Scientist: The target is a DUF1376 domain-containing protein from Chromatiaceae, possibly a single domain of it: MAKPRNFFYFRVIPGDMELRTKGVSRDAELILHRLMRVYFTRDREIPATPAKIANLVGFTEGEVHDAWEDLAELIDIGGSEVRIPWFDAEVEEAQRRSQQGQHAAKRRWEGRP

The starting minibinder is: SEEAKKIQKRVLKKLKKIKNPEVKKEVRKALFYFTFLAGNPENPKQAEATKEIEKLFYEFEKVYEKGEGYDEELLKLLRKIVEVYEEAEQ

Backbone model:
């Protein structure tokens, strides 16, 4: 049985990312990238708690709060769930693209035109 | 809350200007935990802790405005903020 193609990806514009992360620490940049991947793969369903965020990005809580000065303007943790507003348009586009691709792959698998 | 968000914004601006590494580290920690707590207080104990920490941040800001020479007083306030947070999470 053929597996569906994976249409679930997000795009990065390097110049935009460079501007957003200019001057942030190495840890803050890595935390941001890891959090973006988790945010994307979990459909933005990340509880905004210190322990959950640290565990999901693979840093200690201490390392995360040490990076917080740099992250505070990039990540919104002031609600019940983590939000990365400037990344939401790409997440939503990727979801739309993935659903369309899965439906097309399912029709081909079932032998429909 | 709106008040918690205003405090967070003001304290973040001050954090960027703080030069003492020990104070800076404690502000990062206190601000980080407060942001989570204030964003989603899950019970009345956490809601009360949020209000207490708001008061402690107001005192922190008053001491900060006195200028240099008050780092030990700042540290006591910041450590108290973390203590209030930790108690509310139990």
């Amino acid at each position: 049985m053929a597996k569906p193609r994976n249409f679930f990806y997000f795009r990065v514009i390097p110049g935009d990312m460079e501007l957003r992360t200019k001057g942030v620490s190495r840890d803050a940049e890595l935390i941001l990238h890891r959090l973006m991947r988790v945010y994307f793969t979990r459909d933005r369903e990340i509880p905004a708690t210190p322990a959950k965020i640290a565990n999901l990005v693979g840093f200690t809580e201490g390392e995360v709060h040490d990076a917080w000065e740099d992250l505070a303007e990039l990540i919104d943790i002031g609600g019940s769930e983590v939000r990365i507003p400037w990344f939401d348009a790409e997440v939503e586009e990727a979801q739309r693209r993935s659903q369309q691709g899965q439906h097309a792959a399912k029709r081909r698998w079932e032998g429909r035109p | 809350s709106e008040e918690a968000k205003k405090i967070q914004k003001r304290v973040l601006k001050k954090l960027k200007k703080i030069k003492n590494p020990e104070v800076k580290k404690e502000v990062r920690k206190a601000l980080f935990y407060f942001t989570f707590l204030a964003g989603n207080p899950e019970n009345p104990k956490q809601a009360e802790a949020t209000k207490e920490i708001e008061k402690l941040f107001y005192e922190f800001e008053k001491v900060y405005e006195k200028g240099e020479g008050y780092d030990e007083e700042l540290l006591k306030l910041l450590r108290k903020i973390v203590e209030v947070y930790e108690e509310a999470e139990q």

Colleague: All structures and binding effects here are model predictions, not experimental findings.

Scientist: What does K29→R do in the binder's second helix?

Colleague: It is disfavored by the calculation. Arginine rests against the target's H65 just as lysine does, but the binder's Y33 loses its own contact with that histidine. The charge is unchanged, so the broader tip of arginine may be disturbing its neighbor.

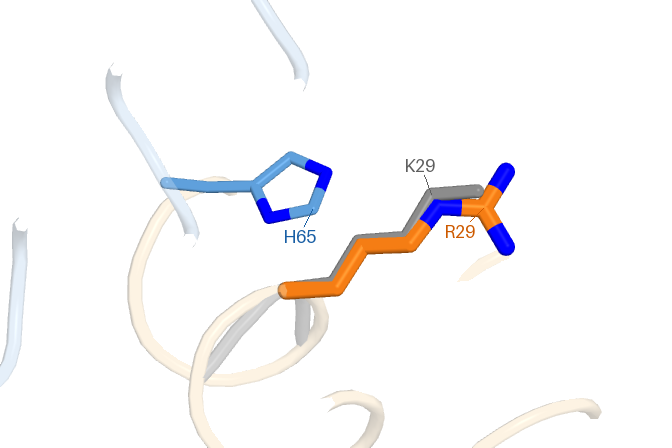
K29→R beside the target's H65, with the old side chain gray, the new one orange and target residues blue. Throughout, dashed lines are the polar contacts of just the one model drawn; only those that persist from model to model count as bonds in the text.

Scientist: And Y33→H, a turn along the same helix?

Colleague: That design is far less likely to bind, by the model. Tyrosine lies against the target's P50 and H65 and hydrogen-bonds to its E61. With histidine, no reliable placement of the binder emerges. The shorter, more polar ring probably cannot both cover that surface and reach the glutamate.

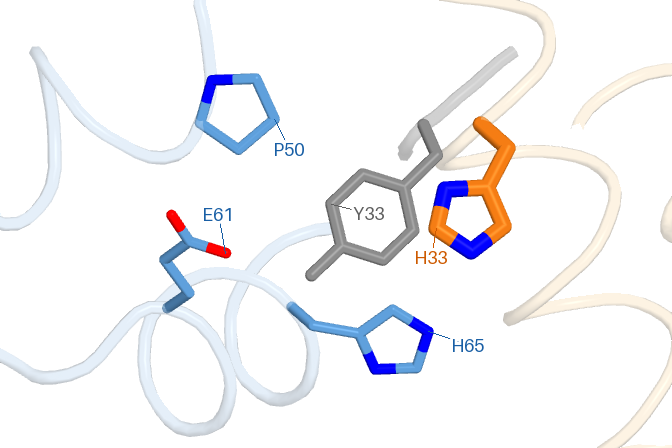
Y33→H with the target's P50, E61 and H65.

Scientist: How about R28→F, also in the second helix?

Colleague: The calculation strongly disfavors it. Arginine leans on the target's D66 and forms a salt bridge with its E69, while the phenylalanine design has no dependable docked arrangement. A rigid, bulky ring may fit poorly beside these acidic residues, though this substitution cannot separate the added ring from the lost charge.

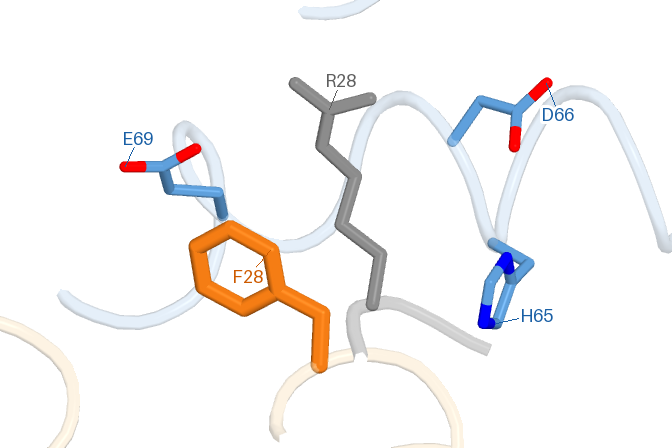
R28→F with the target's H65, D66 and E69.

Scientist: What happens with K76→E in the fourth helix?

Colleague: It is favored by the calculation and becomes the running best. Neither lysine nor glutamate touches the target consistently. Elsewhere, the binder's F36 gains contact with the target's W68, and the target's G79 forms a backbone-to-backbone hydrogen bond with the binder's G39 and meets its N40. The binder's F32 slips away from the target's I77. Reversing the charge might subtly alter how the helices sit, but the contacts do not reveal the cause.

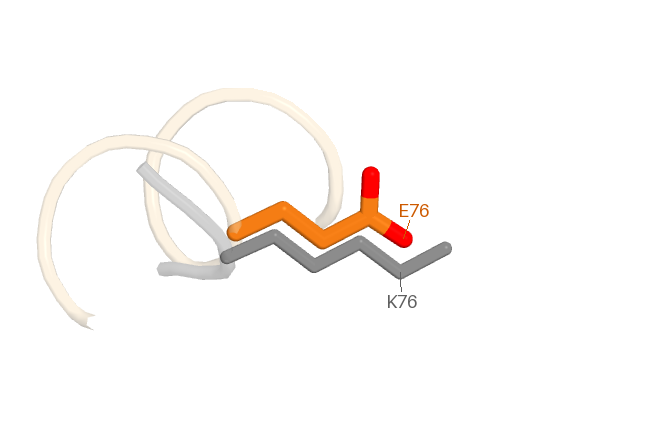
K76→E, with no target residue near enough to draw.

Scientist: With E76 in place, how does K29→R fare?

Colleague: By the model, it is much less likely to bind than the running best. Position 29 still meets the target's H65, but the binder's F36 loses the target's W68, and its G39 and N40 lose the target's G79. In both backgrounds, then, arginine keeps the local contact while others give way, which suggests that lysine's slimmer shape suits this spot.

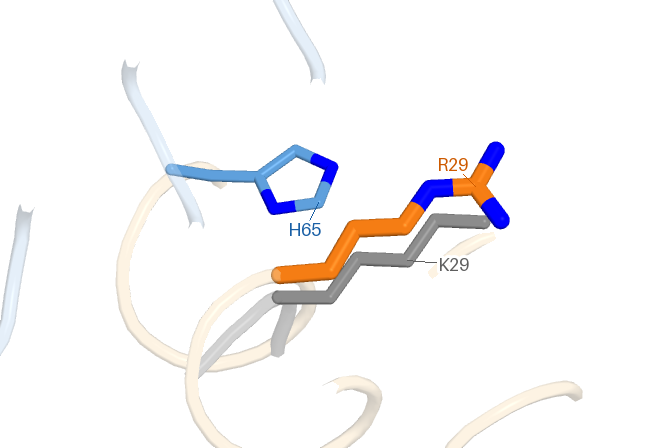
K29→R next to the target's H65.

Scientist: What about F36→V in the second helix?

Colleague: This substitution is heavily disfavored by the calculation. Phenylalanine spans the target's A48, T49, P50, I53, W68 and I77, whereas valine reaches only P50 and I77. The binder's F32 regains the target's I77, but its Y33 loses the hydrogen bond to the target's E61, and the links from its G39 and N40 to the target's G79 disappear. Valine is hydrophobic too, but seems too small to fill this largely nonpolar patch.

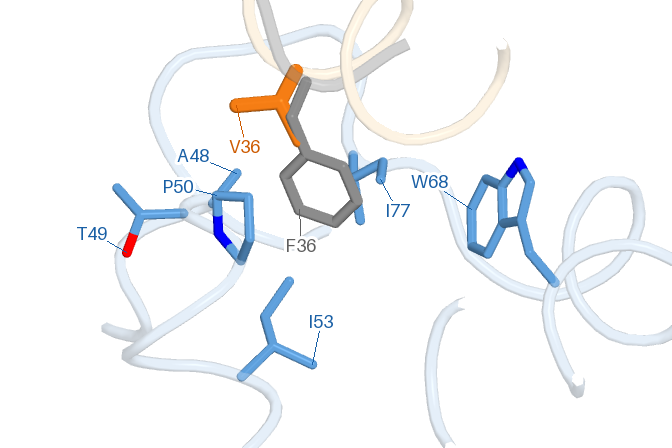
F36→V with the target's A48, T49, P50, I53, W68 and I77.

Scientist: And Y33→H, made on the running best?

Colleague: Again it is far less likely to bind, by the model. The prediction cannot settle on a complex once tyrosine is gone, along with its packing against the target's P50 and H65 and its hydrogen bond to E61. E76 does not compensate, so tyrosine's reach and hydroxyl appear valuable in either background.

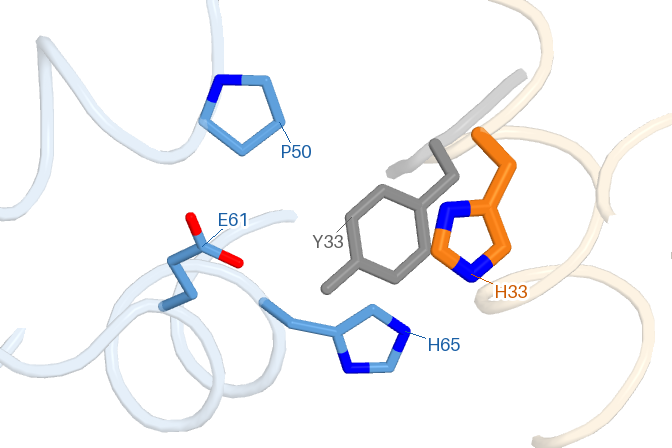
Y33→H shown against the target's P50, E61 and H65.

Scientist: What does Y85→V do in the fourth helix?

Colleague: The calculation disfavors it by a wide margin. Tyrosine only grazes the target's P50, yet the valine design cannot be placed with confidence. So slight a contact hardly explains that. The ring may support the binder's own helical bundle, and valine is both smaller and less comfortable in a helix.

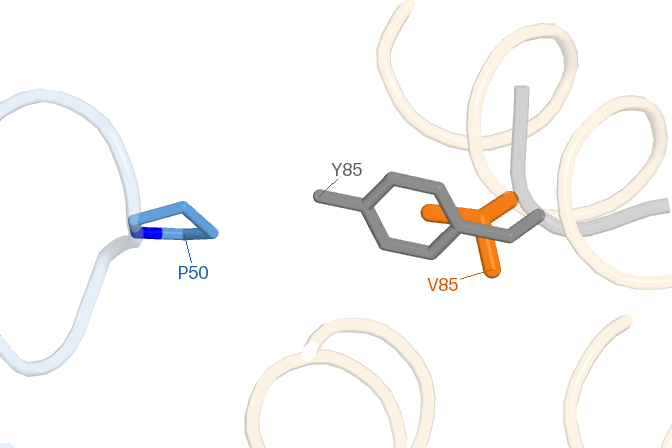
Y85→V near the target's P50.

Scientist: How does L15→D in the first helix compare?

Colleague: The model makes it much less likely to bind. Leucine packs against the target's E69, and with aspartate no trustworthy complex is predicted. The substitution removes a nonpolar surface and brings a negative charge toward an acidic residue, and either could be costly.

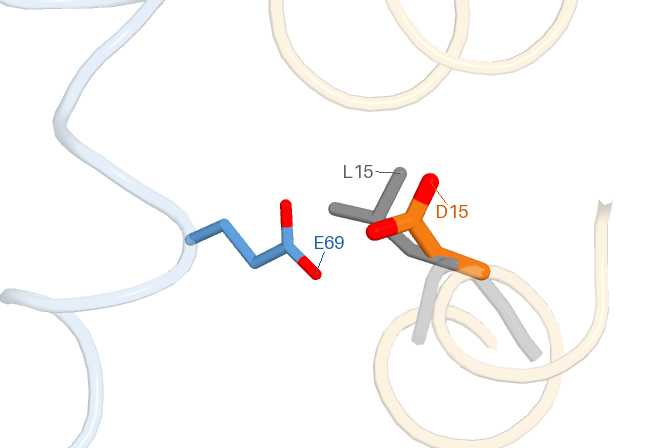
L15→D laid onto the earlier design's pose, with the target's E69.

Scientist: And F32→N in the second helix?

Colleague: It is strongly disfavored by the calculation. Phenylalanine nestles among the target's P50, V64, H65 and W68, while asparagine leaves the binder's position uncertain. A small polar amide is presumably a poor replacement for a broad ring among these ring-shaped and nonpolar side chains.

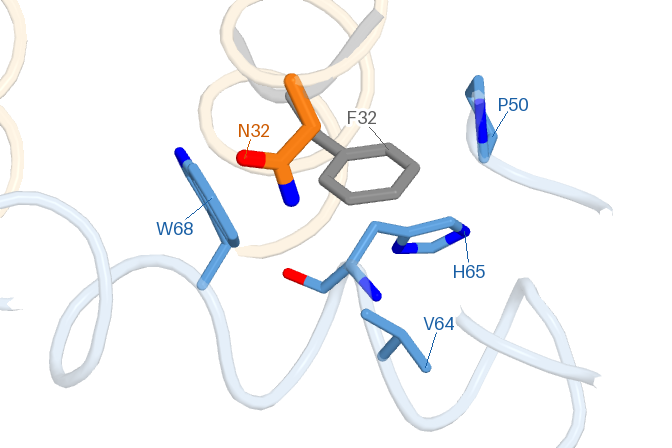
F32→N laid onto the earlier design's pose, with the target's P50, V64, H65 and W68.

Scientist: What about L15→I?

Colleague: That design is less likely to bind, by the model, though the drop is smaller than with aspartate. Isoleucine keeps the contact with the target's E69. However, the binder's L12 loses the target's E73, and its G39 loses the backbone hydrogen bond to the target's G79. Nonpolar character seems to be only part of the requirement, since branching close to the backbone may shift the helix packing.

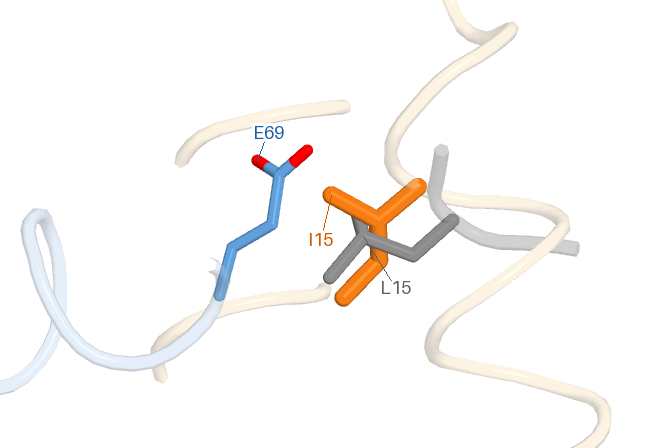
L15→I beside the target's E69.

Scientist: What comes of G39→A, toward the end of the second helix?

Colleague: The calculation favors it, so the running best now carries K76→E + G39→A. Glycine offers a backbone hydrogen bond to the target's G79. Alanine instead packs against the target's I77, G78 and G79, while the binder's N40 loses touch with G79. The added methyl group probably fits snugly against this loop, whose glycines leave its backbone accessible. Alanine also tends to stabilize a helix better than glycine.

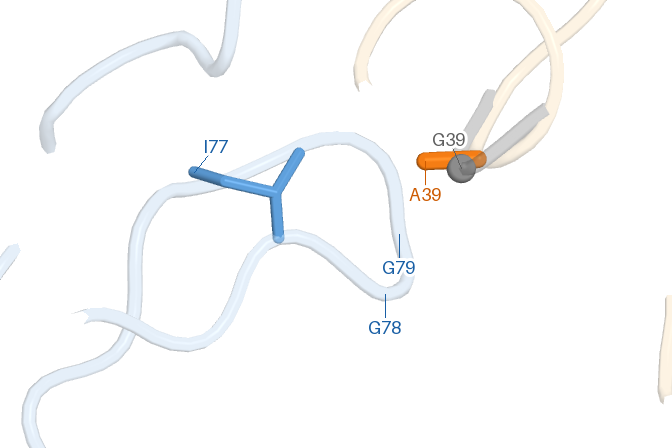
G39→A with the target's I77, G78 and G79.

Scientist: And K25→S, earlier in that helix?

Colleague: By the model, it is less likely to bind. Lysine forms a salt bridge with the target's D66, and serine makes no lasting contact with the target. No other contact changes, so the likely cost is the loss of a long, positively charged side chain that can reach the aspartate.

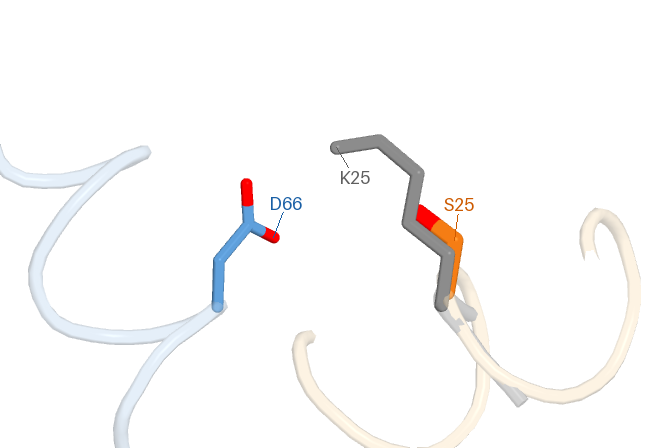
K25→S with the target's D66.

Scientist: How does L12→R in the first helix fare?

Colleague: It is sharply disfavored by the calculation. Leucine lies across the target's E69, A72 and E73. Arginine keeps E69 and A72 but loses E73, and forms no salt bridge. The binder's K24 also loses its salt bridge to the target's E69, although its N40 regains the target's G79. Despite the acidic neighbors, this spot seems to call for compact nonpolar packing, and arginine may interfere with an existing charge pair.

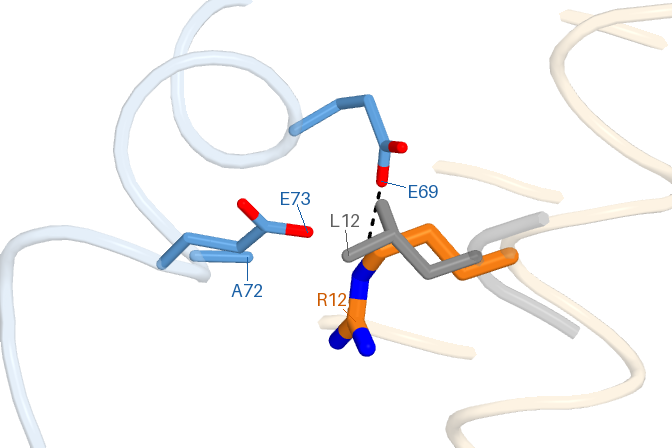
L12→R with the target's E69, A72 and E73.

Scientist: What does R28→G do?

Colleague: The design is more likely to bind, by the model, and becomes the running best. Arginine's contact with the target's D66 and its salt bridge to E69 vanish, and glycine only brushes the target's H65 and W68. In exchange, the binder's L31 and T35 gain packing against W68. Removing the side chain may let the helix settle against that tryptophan. This would fit the phenylalanine result too: the salt bridge is dispensable here, and bulk may be the obstacle.

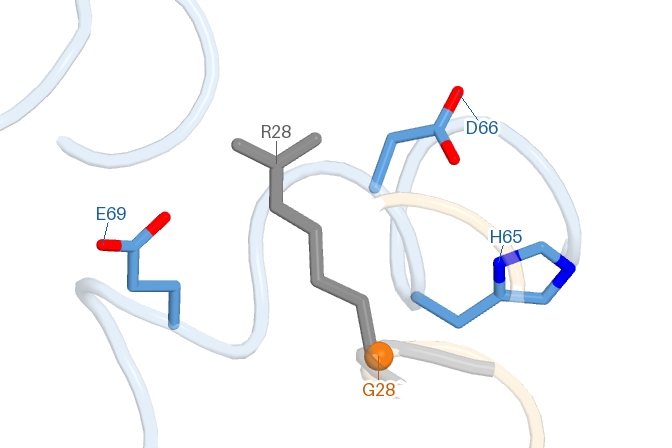
R28→G with the target's H65, D66 and E69.

Scientist: And F32→I?

Colleague: The calculation weighs heavily against it. Where phenylalanine fits against the target's P50, V64, H65 and W68, isoleucine yields no convincing complex. Since both a polar and a branched nonpolar replacement fare badly, the size and flat shape of the ring probably matter, beyond hydrophobicity alone.

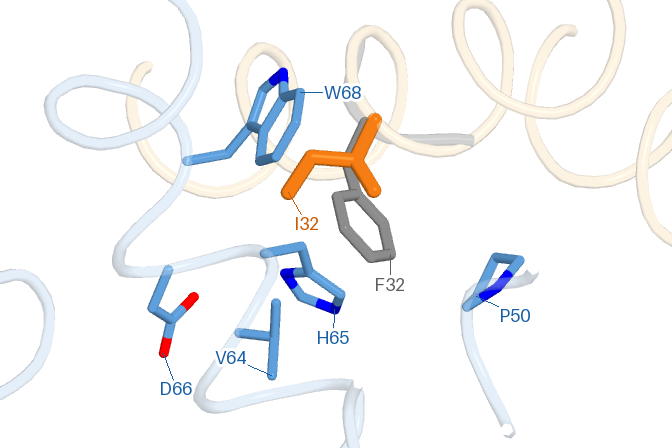
F32→I laid onto the earlier design's pose, with the target's P50, V64, H65, D66 and W68.

Scientist: Which design is best overall?

Colleague: The one with K76→E + G39→A + R28→G. It is far more likely to bind than the starting design, by the model, and its interface is predicted with confidence.

Its sequence is: SEEAKKIQKRVLKKLKKIKNPEVKKEVGKALFYFTFLAANPENPKQAEATKEIEKLFYEFEKVYEKGEGYDEELLELLRKIVEVYEEAEQ

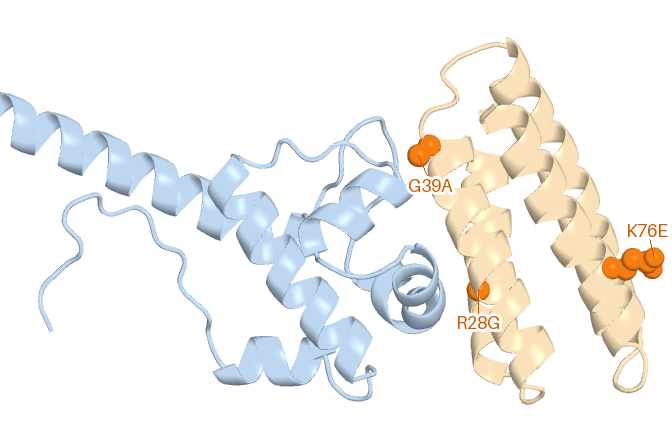
The whole final complex, with the target pale blue, the binder pale orange and side chains that differ from the start as orange spheres.

Scientist: So what does this target want from a binder?

Colleague: The predictions favor an aromatic core on the binder's second helix. F32 and F36 cover the target's patch around P50 and W68, and Y33 adds packing and a hydrogen bond to the target's E61. Around that core, they favor glycine at binder position 28, with L31 and T35 against the target's W68, and alanine at 39 against the target's loop from I77 to G79.

Along the target's acidic helix, they favor leucines at binder positions 12 and 15, a lysine at 25 to pair with the target's D66, and lysine over arginine at 29. The binder's K16 and K24 also form salt bridges, to the target's E73 and E69 respectively, though neither is substituted here. Away from the main contacts, glutamate at 76 and tyrosine at 85 are preferred, for reasons that remain uncertain.

The predictions argue against shrinking the aromatic residues, putting a bulky ring at 28, or replacing the leucines at 12 and 15 with charged side chains. Even isoleucine at 15 carries a predicted cost, so shape appears to count alongside chemistry.